# Shaping a minibinder's interface with an ArsR family regulator

The target is an ArsR family transcriptional regulator from Peptoniphilus.

Target sequence: MDLEKIKEEVDKFTRDEKVLNHLSGIFKVLADPTRLRIIYTLSMGELCVTDISETLEMTQSSISHQLAILKSRDLIKVRKVGRKSYYSLDDDHVLSLFEGGYEHASHKH

Starting minibinder, 88 residues: PPGPPTVKERVLATLEARRQSILRQLAENAAAAERDRGSARLRRAHLEREEALKLALDAVEVTQDVIEEIDESDEAHILRVFREYLAL

A model of the two together, with the target as the first chain:
């Protein structure tokens, strides 16, 4: 790919302000160890707030705050069953993003 | 006739009213963004507002989820979660 083609593709990416801002926000949200622990927990299955709170030994209030932040960037979703709300990763792309980062971090660099 | 609304019912109704207000603001912001699509400055402002409103929407929805799971008789717990939400 020549330089002019590269410039054209970068311009297209840069002009998609909504996607660029959302992508930036996703990485800002993931740059937090507590939220990474929640993502890892949910990578293994869906859980309600009580179960996440117990698993990570954090208060329900703290977990609910973190879930709101994750949900605001479409990283997690909720499925309601009666009075219970079950949280999971939003889709396979979120799982792939986490797994890629985790695998990279796990190689001693 | 059924008794007066419980603390749980009152708090959830308040949260639902807030949720609906946020949804209206999202719709208003989307309409404004369409009218202003020719201005880079205004587009950026509308995107920032959309992000703030989406975070606010999710905060109220997760708070509703937590309160739904609490037994209505545990009024202190319900009010504690609600107060912590209001402090955000």
């Amino acid at each position: 790919m020549d330089l002019e083609k590269i410039k054209e593709e970068v311009d297209k990416f840069t002009r998609d302000e909504k996607v660029l801002n959302h992508l930036s926000g996703i990485f800002k949200v993931l740059a937090d160890p507590t939220r990474l622990r929640i993502i890892y927990t949910l990578s293994m299955g869906e859980l309600c707030v009580t179960d996440i709170s117990e698993t990570l030994e954090m208060t329900q209030s703290s977990i609910s705050h973190q879930l709101a932040i994750l949900k605001s960037r479409d990283l997690i979703k909720v499925r309601k069953v009666g009075r219970k709300s079950y949280y999971s990763l939003d889709d396979d792309h979120v799982l792939s993003l986490f797994e890629g980062g985790y695998e990279h971090a796990s190689h001693k660099h | 006739p059924p008794g007066p609304p419980t603390v749980k019912e009152r708090v959830l109704a308040t949260l639902e009213a807030r949720r609906q207000s946020i949804l209206r603001q999202l719709a208003e912001n989307a309409a404004a963004a369409e009218r202003d699509r020719g201005s880079a400055r205004l587009r950026r402002a509308h995107l920032e507002r959309e992000e703030a409103l989406k975070l606010a929407l999710d905060a109220v929805e997760v708070t509703q989820d937590v309160i739904e799971e609490i037994d209505e008789s545990d009024e202190a717990h319900i009010l504690r979660v609600f107060r912590e939400y209001l402090a955000l």

All structures and binding effects described here are computed predictions, not laboratory measurements.

## The end of the binder's second helix

The Glu69 to Gln mutant is predicted to bind the target less avidly than the template, meaning the best design so far, which here is the starting one. The binder's Glu69 rests against the target's Lys84 and hydrogen bonds to the backbone of its Ser85. Glutamine has nearly the same shape but no charge, which suggests that the charge matters, although the mutant's contacts cannot be modelled reliably. Glu69 stays.

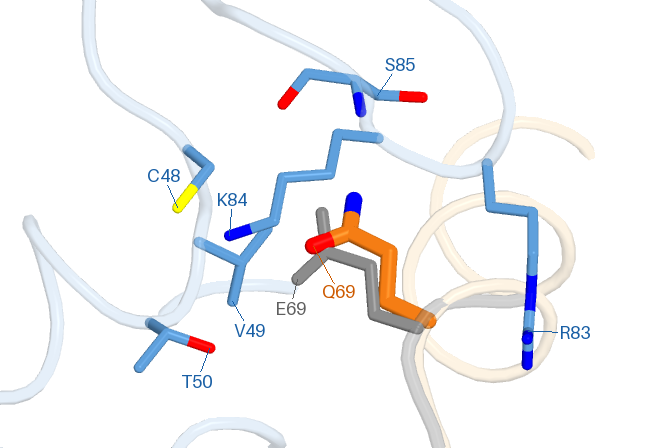
Glu69 to Gln, with the old side chain in gray, the new one in orange and target residues, including Arg83, Lys84 and Ser85, in blue. Dashes in these pictures mark polar contacts in a single prediction; the text goes by what most predictions agree on, which may be fewer bonds.

Judged against the template, the Glu69 to Arg mutant's predicted hold on the target is looser. No dependable structure shows what becomes of the contacts with target Lys84 and Ser85. A positive side chain is plausibly unwelcome beside the target's Arg83 and Lys84, and the replacement is dropped.

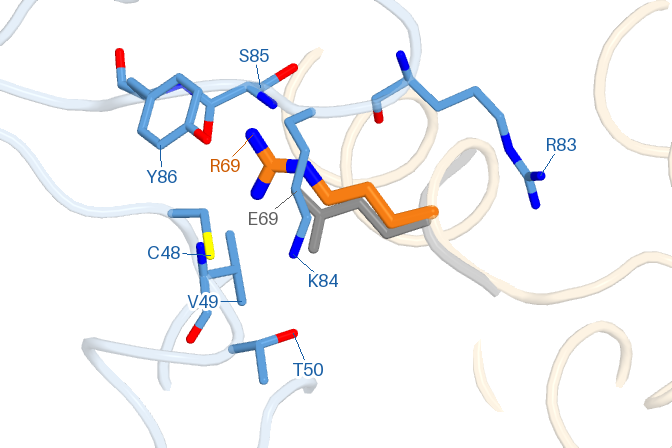
Glu69 to Arg, laid onto the earlier design's pose, near target Arg83, Lys84 and Ser85.

## The middle of the second helix

The Leu55 to Glu mutant is expected to form a less tight complex than the template does. The binder's Leu55 lies against target Ile69 and Ser72, while the placement of the glutamate is uncertain. Pressing a carboxylate against an isoleucine would strip away its water without supplying a partner for the charge, a likely reason for the loss. Leu55 is retained.

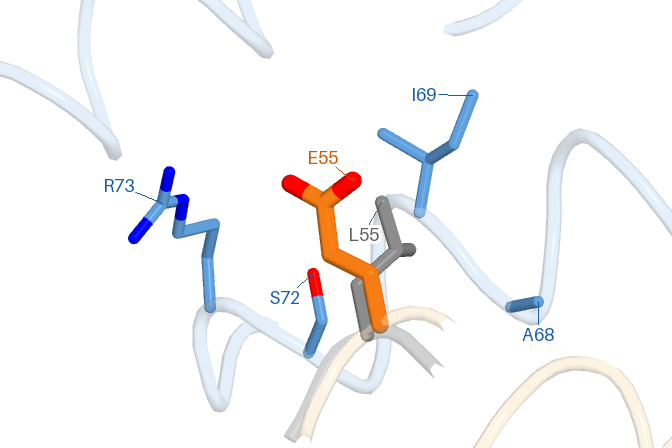
Leu55 to Glu beside target Ala68, Ile69, Ser72 and Arg73.

The Val62 to Ser mutant should, by computation, bind less avidly than the template. The binder's Val62 nestles among target Ser64, Leu67, Ala68 and Tyr87, a largely nonpolar patch. The mutant yields no trustworthy arrangement, but a smaller, polar serine would probably cover that patch poorly. The template keeps its valine.

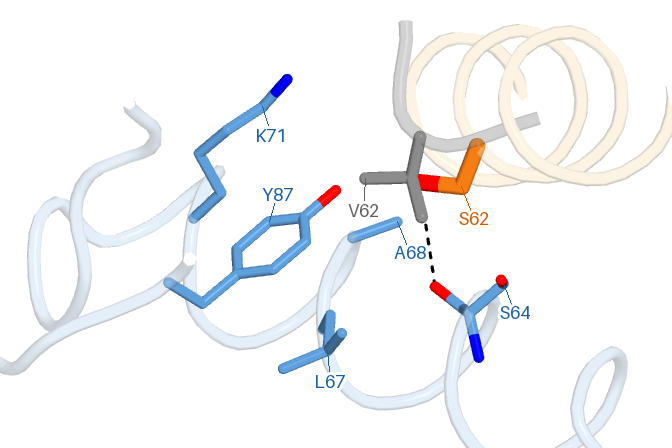
Val62 to Ser among target Ser64, Leu67, Ala68 and Tyr87.

## The binder's loop and tail

The Ile70 to Tyr mutant's modelled hold is neither appreciably firmer nor looser than the template's. Ile70, in a binder loop, has no lasting contact with the target. Tyrosine reaches target Gln60 with a hydrogen bond, and binder Leu55 gains contact with target Ala68. An exposed hydrogen bond often just replaces one to water, which may explain the lack of benefit. Ile70 remains.

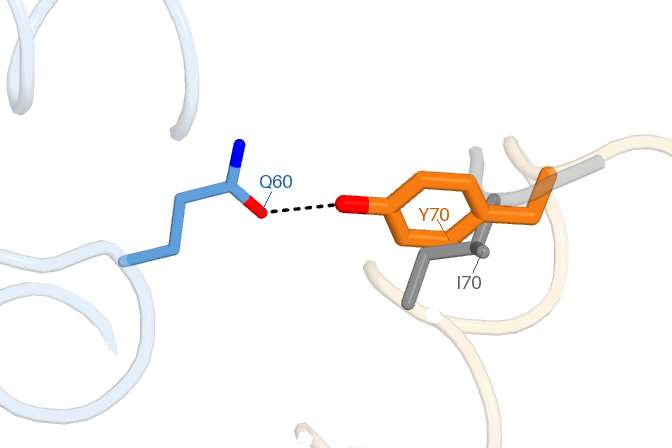
Ile70 to Tyr with target Gln60.

The complex with the Leu88 to Gln mutant is predicted to be far tighter than that with the template. At the binder's C terminus, leucine and glutamine both lean on target His65. Elsewhere, binder Glu51 now packs against target Arg73, and binder Leu55 against target Ala68. A polar amide may suit this chain end better, but the contacts do not fully explain so large a gain. This mutant becomes the template.

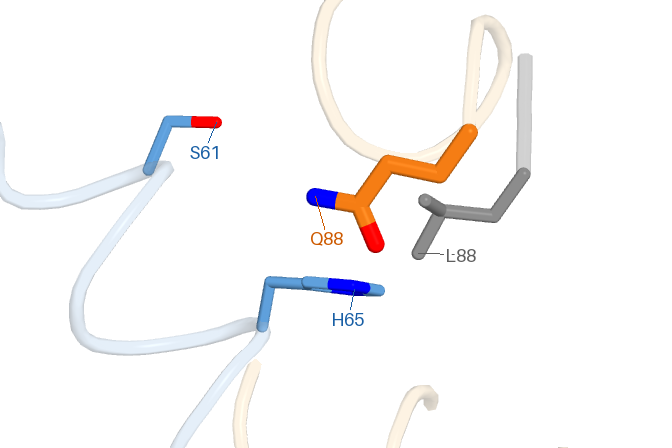
Leu88 to Gln near target Ser61 and His65.

## Along the length of the second helix

The Glu69 to Leu mutant is expected to bind far less avidly than the new template. Where glutamate meets target Lys84 and the backbone of Ser85, leucine cannot be positioned with confidence. Its side chain offers neither charge nor hydrogen bonding, so nonpolar bulk seems a poor substitute here. It is not kept.

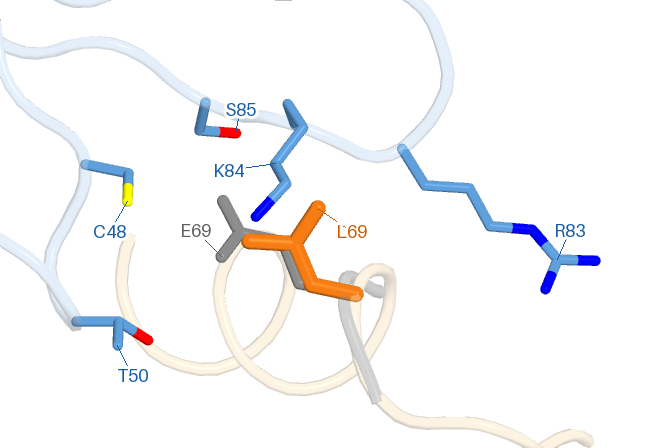
Glu69 to Leu, superimposed on the earlier design's pose, with target Arg83, Lys84 and Ser85.

Compared with the template, the Arg43 to His mutant has a looser computed hold. Arg43, toward the other end of the binder's second helix, forms a salt bridge with target Glu17, which histidine only grazes. Histidine is shorter and mostly uncharged at neutral pH, so the lost ion pair is the likely cost. Arg43 stays.

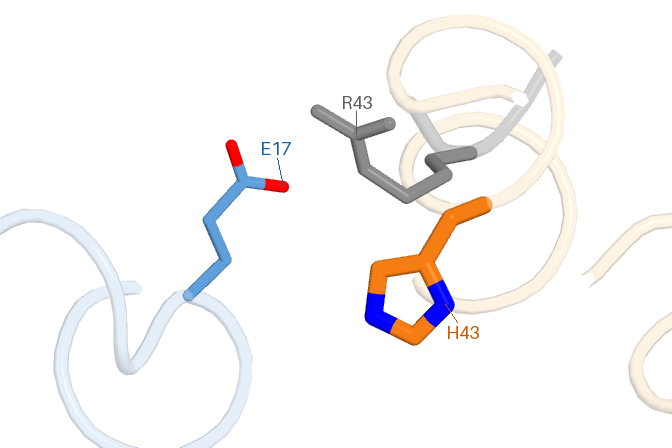
Arg43 to His opposite target Glu17.

The Glu69 to Asp mutant's complex is modelled as far less tight than the template's. Aspartate still touches target Lys84 and even forms a salt bridge with it, but the hydrogen bond to the backbone of target Ser85 disappears. Binder Leu55 also loses target Ala68, and binder Lys54 comes near the like charge of target Lys18. Aspartate is one methylene shorter than glutamate, so this position appears to need reach as well as charge. The template is unchanged.

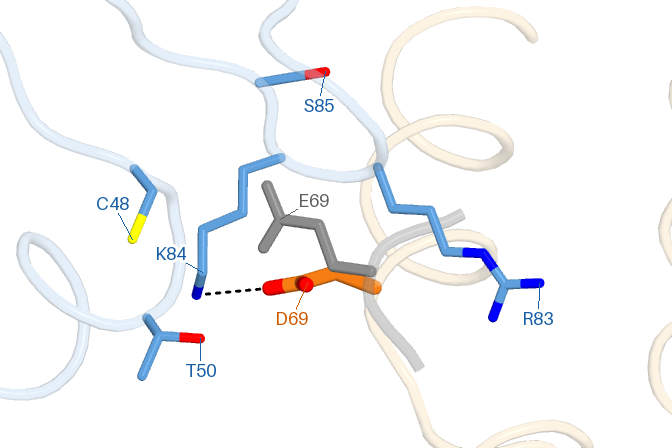
Glu69 to Asp beside target Arg83, Lys84 and Ser85.

The Ala59 to Phe mutant is predicted to bind less avidly than the template. The binder's Ala59 only brushes target Ala68, whereas phenylalanine presses against both that residue and target His65. The added contact does not explain the decline, though the ring may be too bulky for the space between the helices. Ala59 is retained.

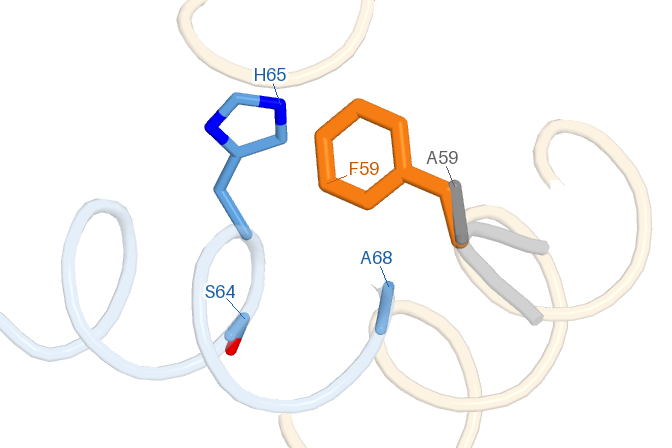
Ala59 to Phe facing target Ser64, His65 and Ala68.

## The third helix

Judged against the template, the Glu84 to Asp mutant's predicted hold is firmer. In the current template, Glu84 on the binder's third helix simply rests against target Ser61. Aspartate keeps that contact and adds a hydrogen bond to the serine, perhaps because the shorter chain positions its carboxylate better and has less flexibility to lose. The template now carries Asp84 along with Gln88.

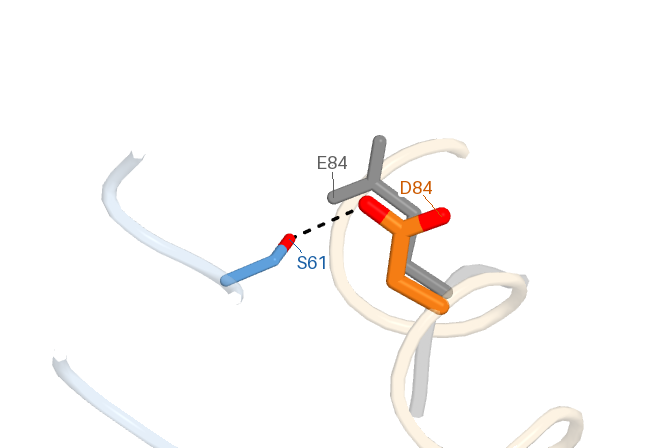
Glu84 to Asp next to target Ser61.

## Charged positions around the interface

The Asp65 to His mutant is computed to form a far less tight complex than the template. Asp65, on the binder's second helix, engages the target's strands through a salt bridge with Lys80, a hydrogen bond to Tyr87 and packing against Ser85. The mutant's binding geometry is unresolved, but a bulkier ring with no negative charge is unlikely to reproduce this network. Asp65 stays.

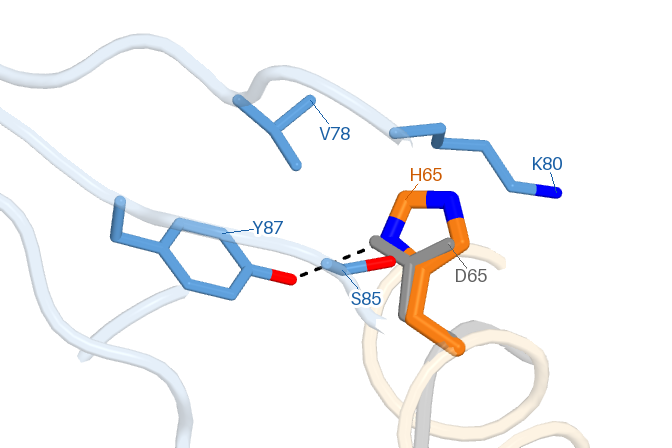
Asp65 to His with target Val78, Lys80, Ser85 and Tyr87.

The Glu69 to Asp mutant, now made on the template carrying Asp84, is expected to bind less avidly than that template. Here glutamate touches target Lys84 and makes backbone hydrogen bonds with target Arg83 and Ser85. Aspartate keeps the Lys84 contact but trades those bonds for a salt bridge to it. Again the ion pair seems not to repay the loss, and glutamate is kept.

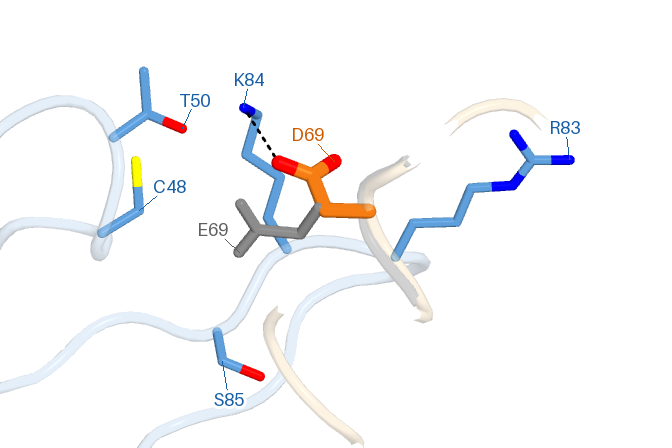
Glu69 to Asp near target Cys48, Thr50, Arg83, Lys84 and Ser85.

Relative to the template, the Arg43 to Met mutant's modelled hold is looser. The salt bridge to target Glu17 is gone, and methionine finds no consistent partner. Since neither this long neutral chain nor histidine stands in for arginine, the positive charge is probably what counts. The binder keeps Arg43.

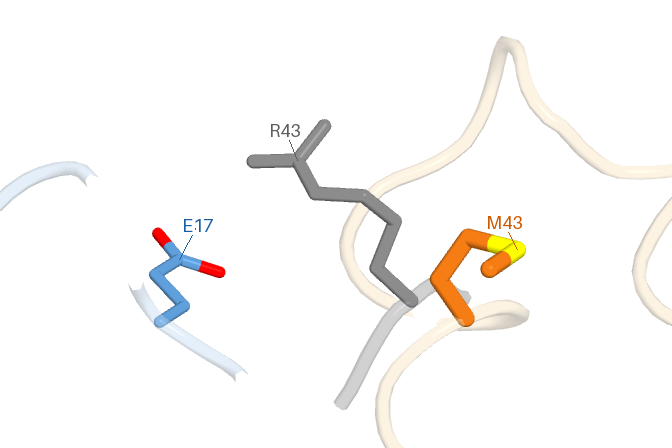
Arg43 to Met opposite target Glu17.

The Lys8 to Ile mutant's complex is predicted to be about as tight as the template's. Lys8, on the binder's first helix, sits near the similarly charged target Arg83, while isoleucine makes no persistent contact. Binder Asp65 gains a hydrogen bond to target Ser85, and binder Glu68 a salt bridge with target Lys80. These changes look helpful and do not account for the flat result, although water may already screen the repulsion. Lys8 remains.

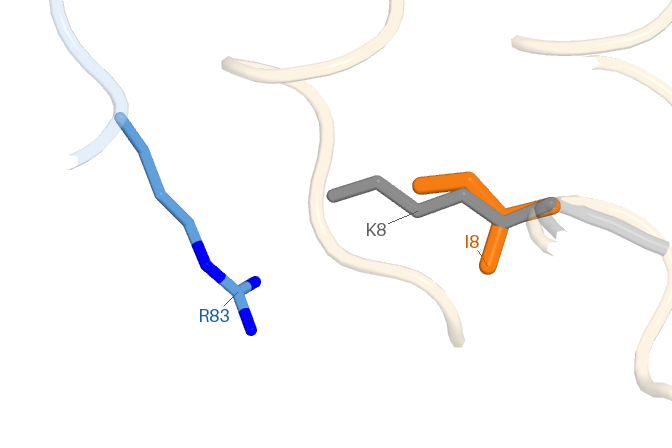
Lys8 to Ile with target Arg83.

The Asp84 to Asn mutant should, by prediction, bind less avidly than the template. Asparagine still lies against target Ser61 but no longer hydrogen bonds to it. The two side chains are close in size, so the carboxylate's greater strength as an acceptor is a reasonable explanation. Together with the glutamate comparison, this points to a short acid, and Asp84 stays.

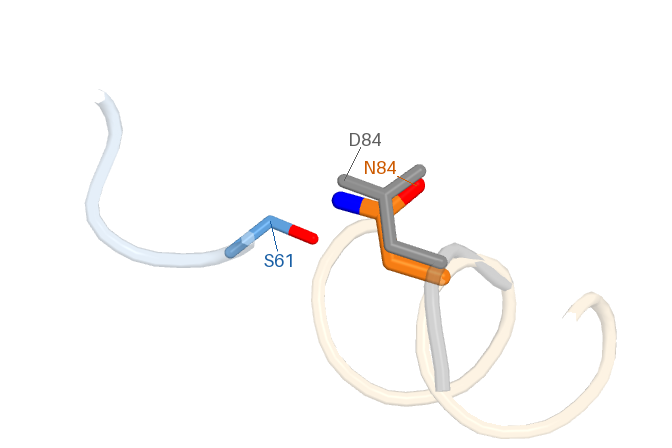
Asp84 to Asn next to target Ser61.

## The target helix around Lys71

Against the template, the Asp58 to Ala mutant's computed hold is far firmer. Asp58, on the binder's second helix, sits against target Ala68, Lys71 and Ser72, with a salt bridge to the lysine and a hydrogen bond to the serine's backbone. Alanine keeps the packing and gives up the polar bonds. Binder Val66 gains contact with target Gln60, while binder Asp84 loses its hydrogen bond to target Ser61, and binder Gln88 loses its hydrogen bond and packing with target His65.

A tally of contacts would not anticipate this result. Burying a carboxylate here may cost more in lost hydration than its bonds return, and alanine also favors a helix more than aspartate does. Ala58 joins the template.

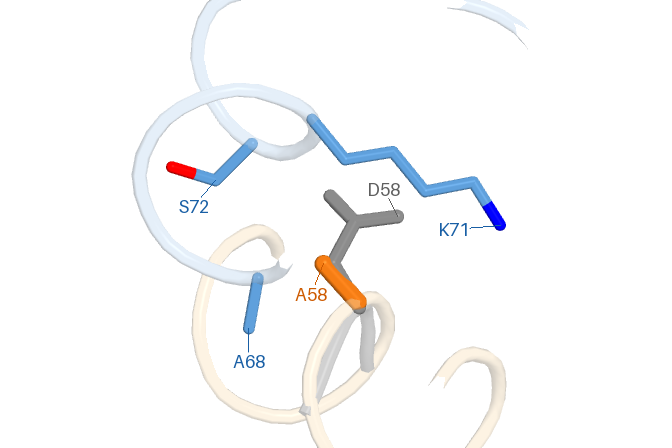
Asp58 to Ala against target Ala68, Lys71 and Ser72.

The complex with the Ala58 to Glu mutant is expected to be far less tight than that with the template. Glutamate touches the same target residues as alanine and restores the salt bridge to target Lys71, and binder Gln88 regains contact with target His65. Glutamate is comfortable in helices, so the poor showing of both acids suggests that charge or bulk is the main problem. Ala58 is kept.

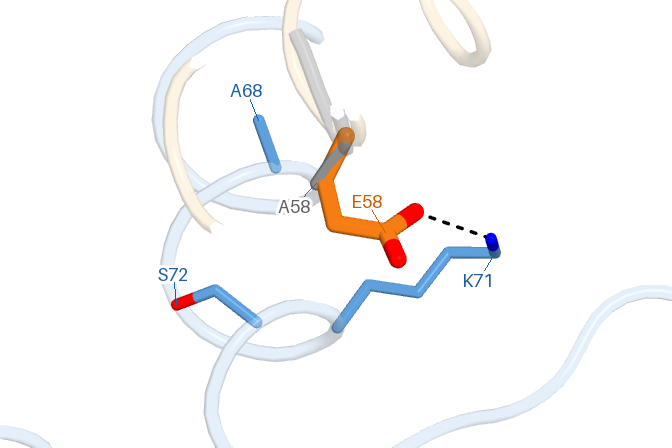
Ala58 to Glu against target Ala68, Lys71 and Ser72.

## The whole interface

The best design overall carries Asp58 to Ala, Glu84 to Asp and Leu88 to Gln, and is predicted to bind far more tightly than the starting design, with a confidently modelled interface.

Final sequence: PPGPPTVKERVLATLEARRQSILRQLAENAAAAERDRGSARLRRAHLEREEALKLALAAVEVTQDVIEEIDESDEAHILRVFRDYLAQ

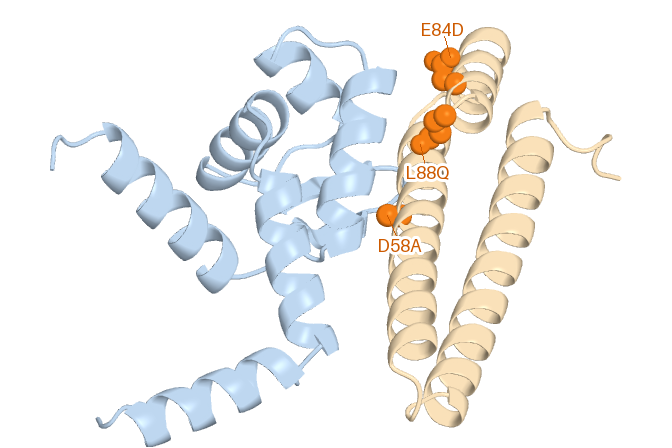
The final complex, with the target in pale blue, the binder in pale orange and side chains that differ from the start as orange spheres.

The predictions favor a binder whose second helix carries most of the interface, with a nonpolar middle and charged flanks. In the middle, binder Leu55, Ala58 and Val62 cover the target helix around Ala68. Positions 55 and 62 do best with hydrophobic side chains, and positions 58 and 59 with small alanines.

On one flank, binder Arg43 supplies a long, positive partner for target Glu17. On the other, binder Asp65 meets target Lys80 and Tyr87, while binder Glu69 appears to need both its charge and its length to engage the backbone of target Ser85. Beyond this helix, the predictions favor a short acid at binder position 84 and glutamine over leucine at 88, although the final contacts do little to explain either preference.

The changes to avoid in the binder, on these predictions, are acids at 55 or 58, a large ring at 59, a small polar residue at 62, loss of charge at 43, 65, 69 or 84, and a shorter acid at 69. An added salt bridge or hydrogen bond is not enough to improve predicted binding if the side chain does not also suit its surroundings.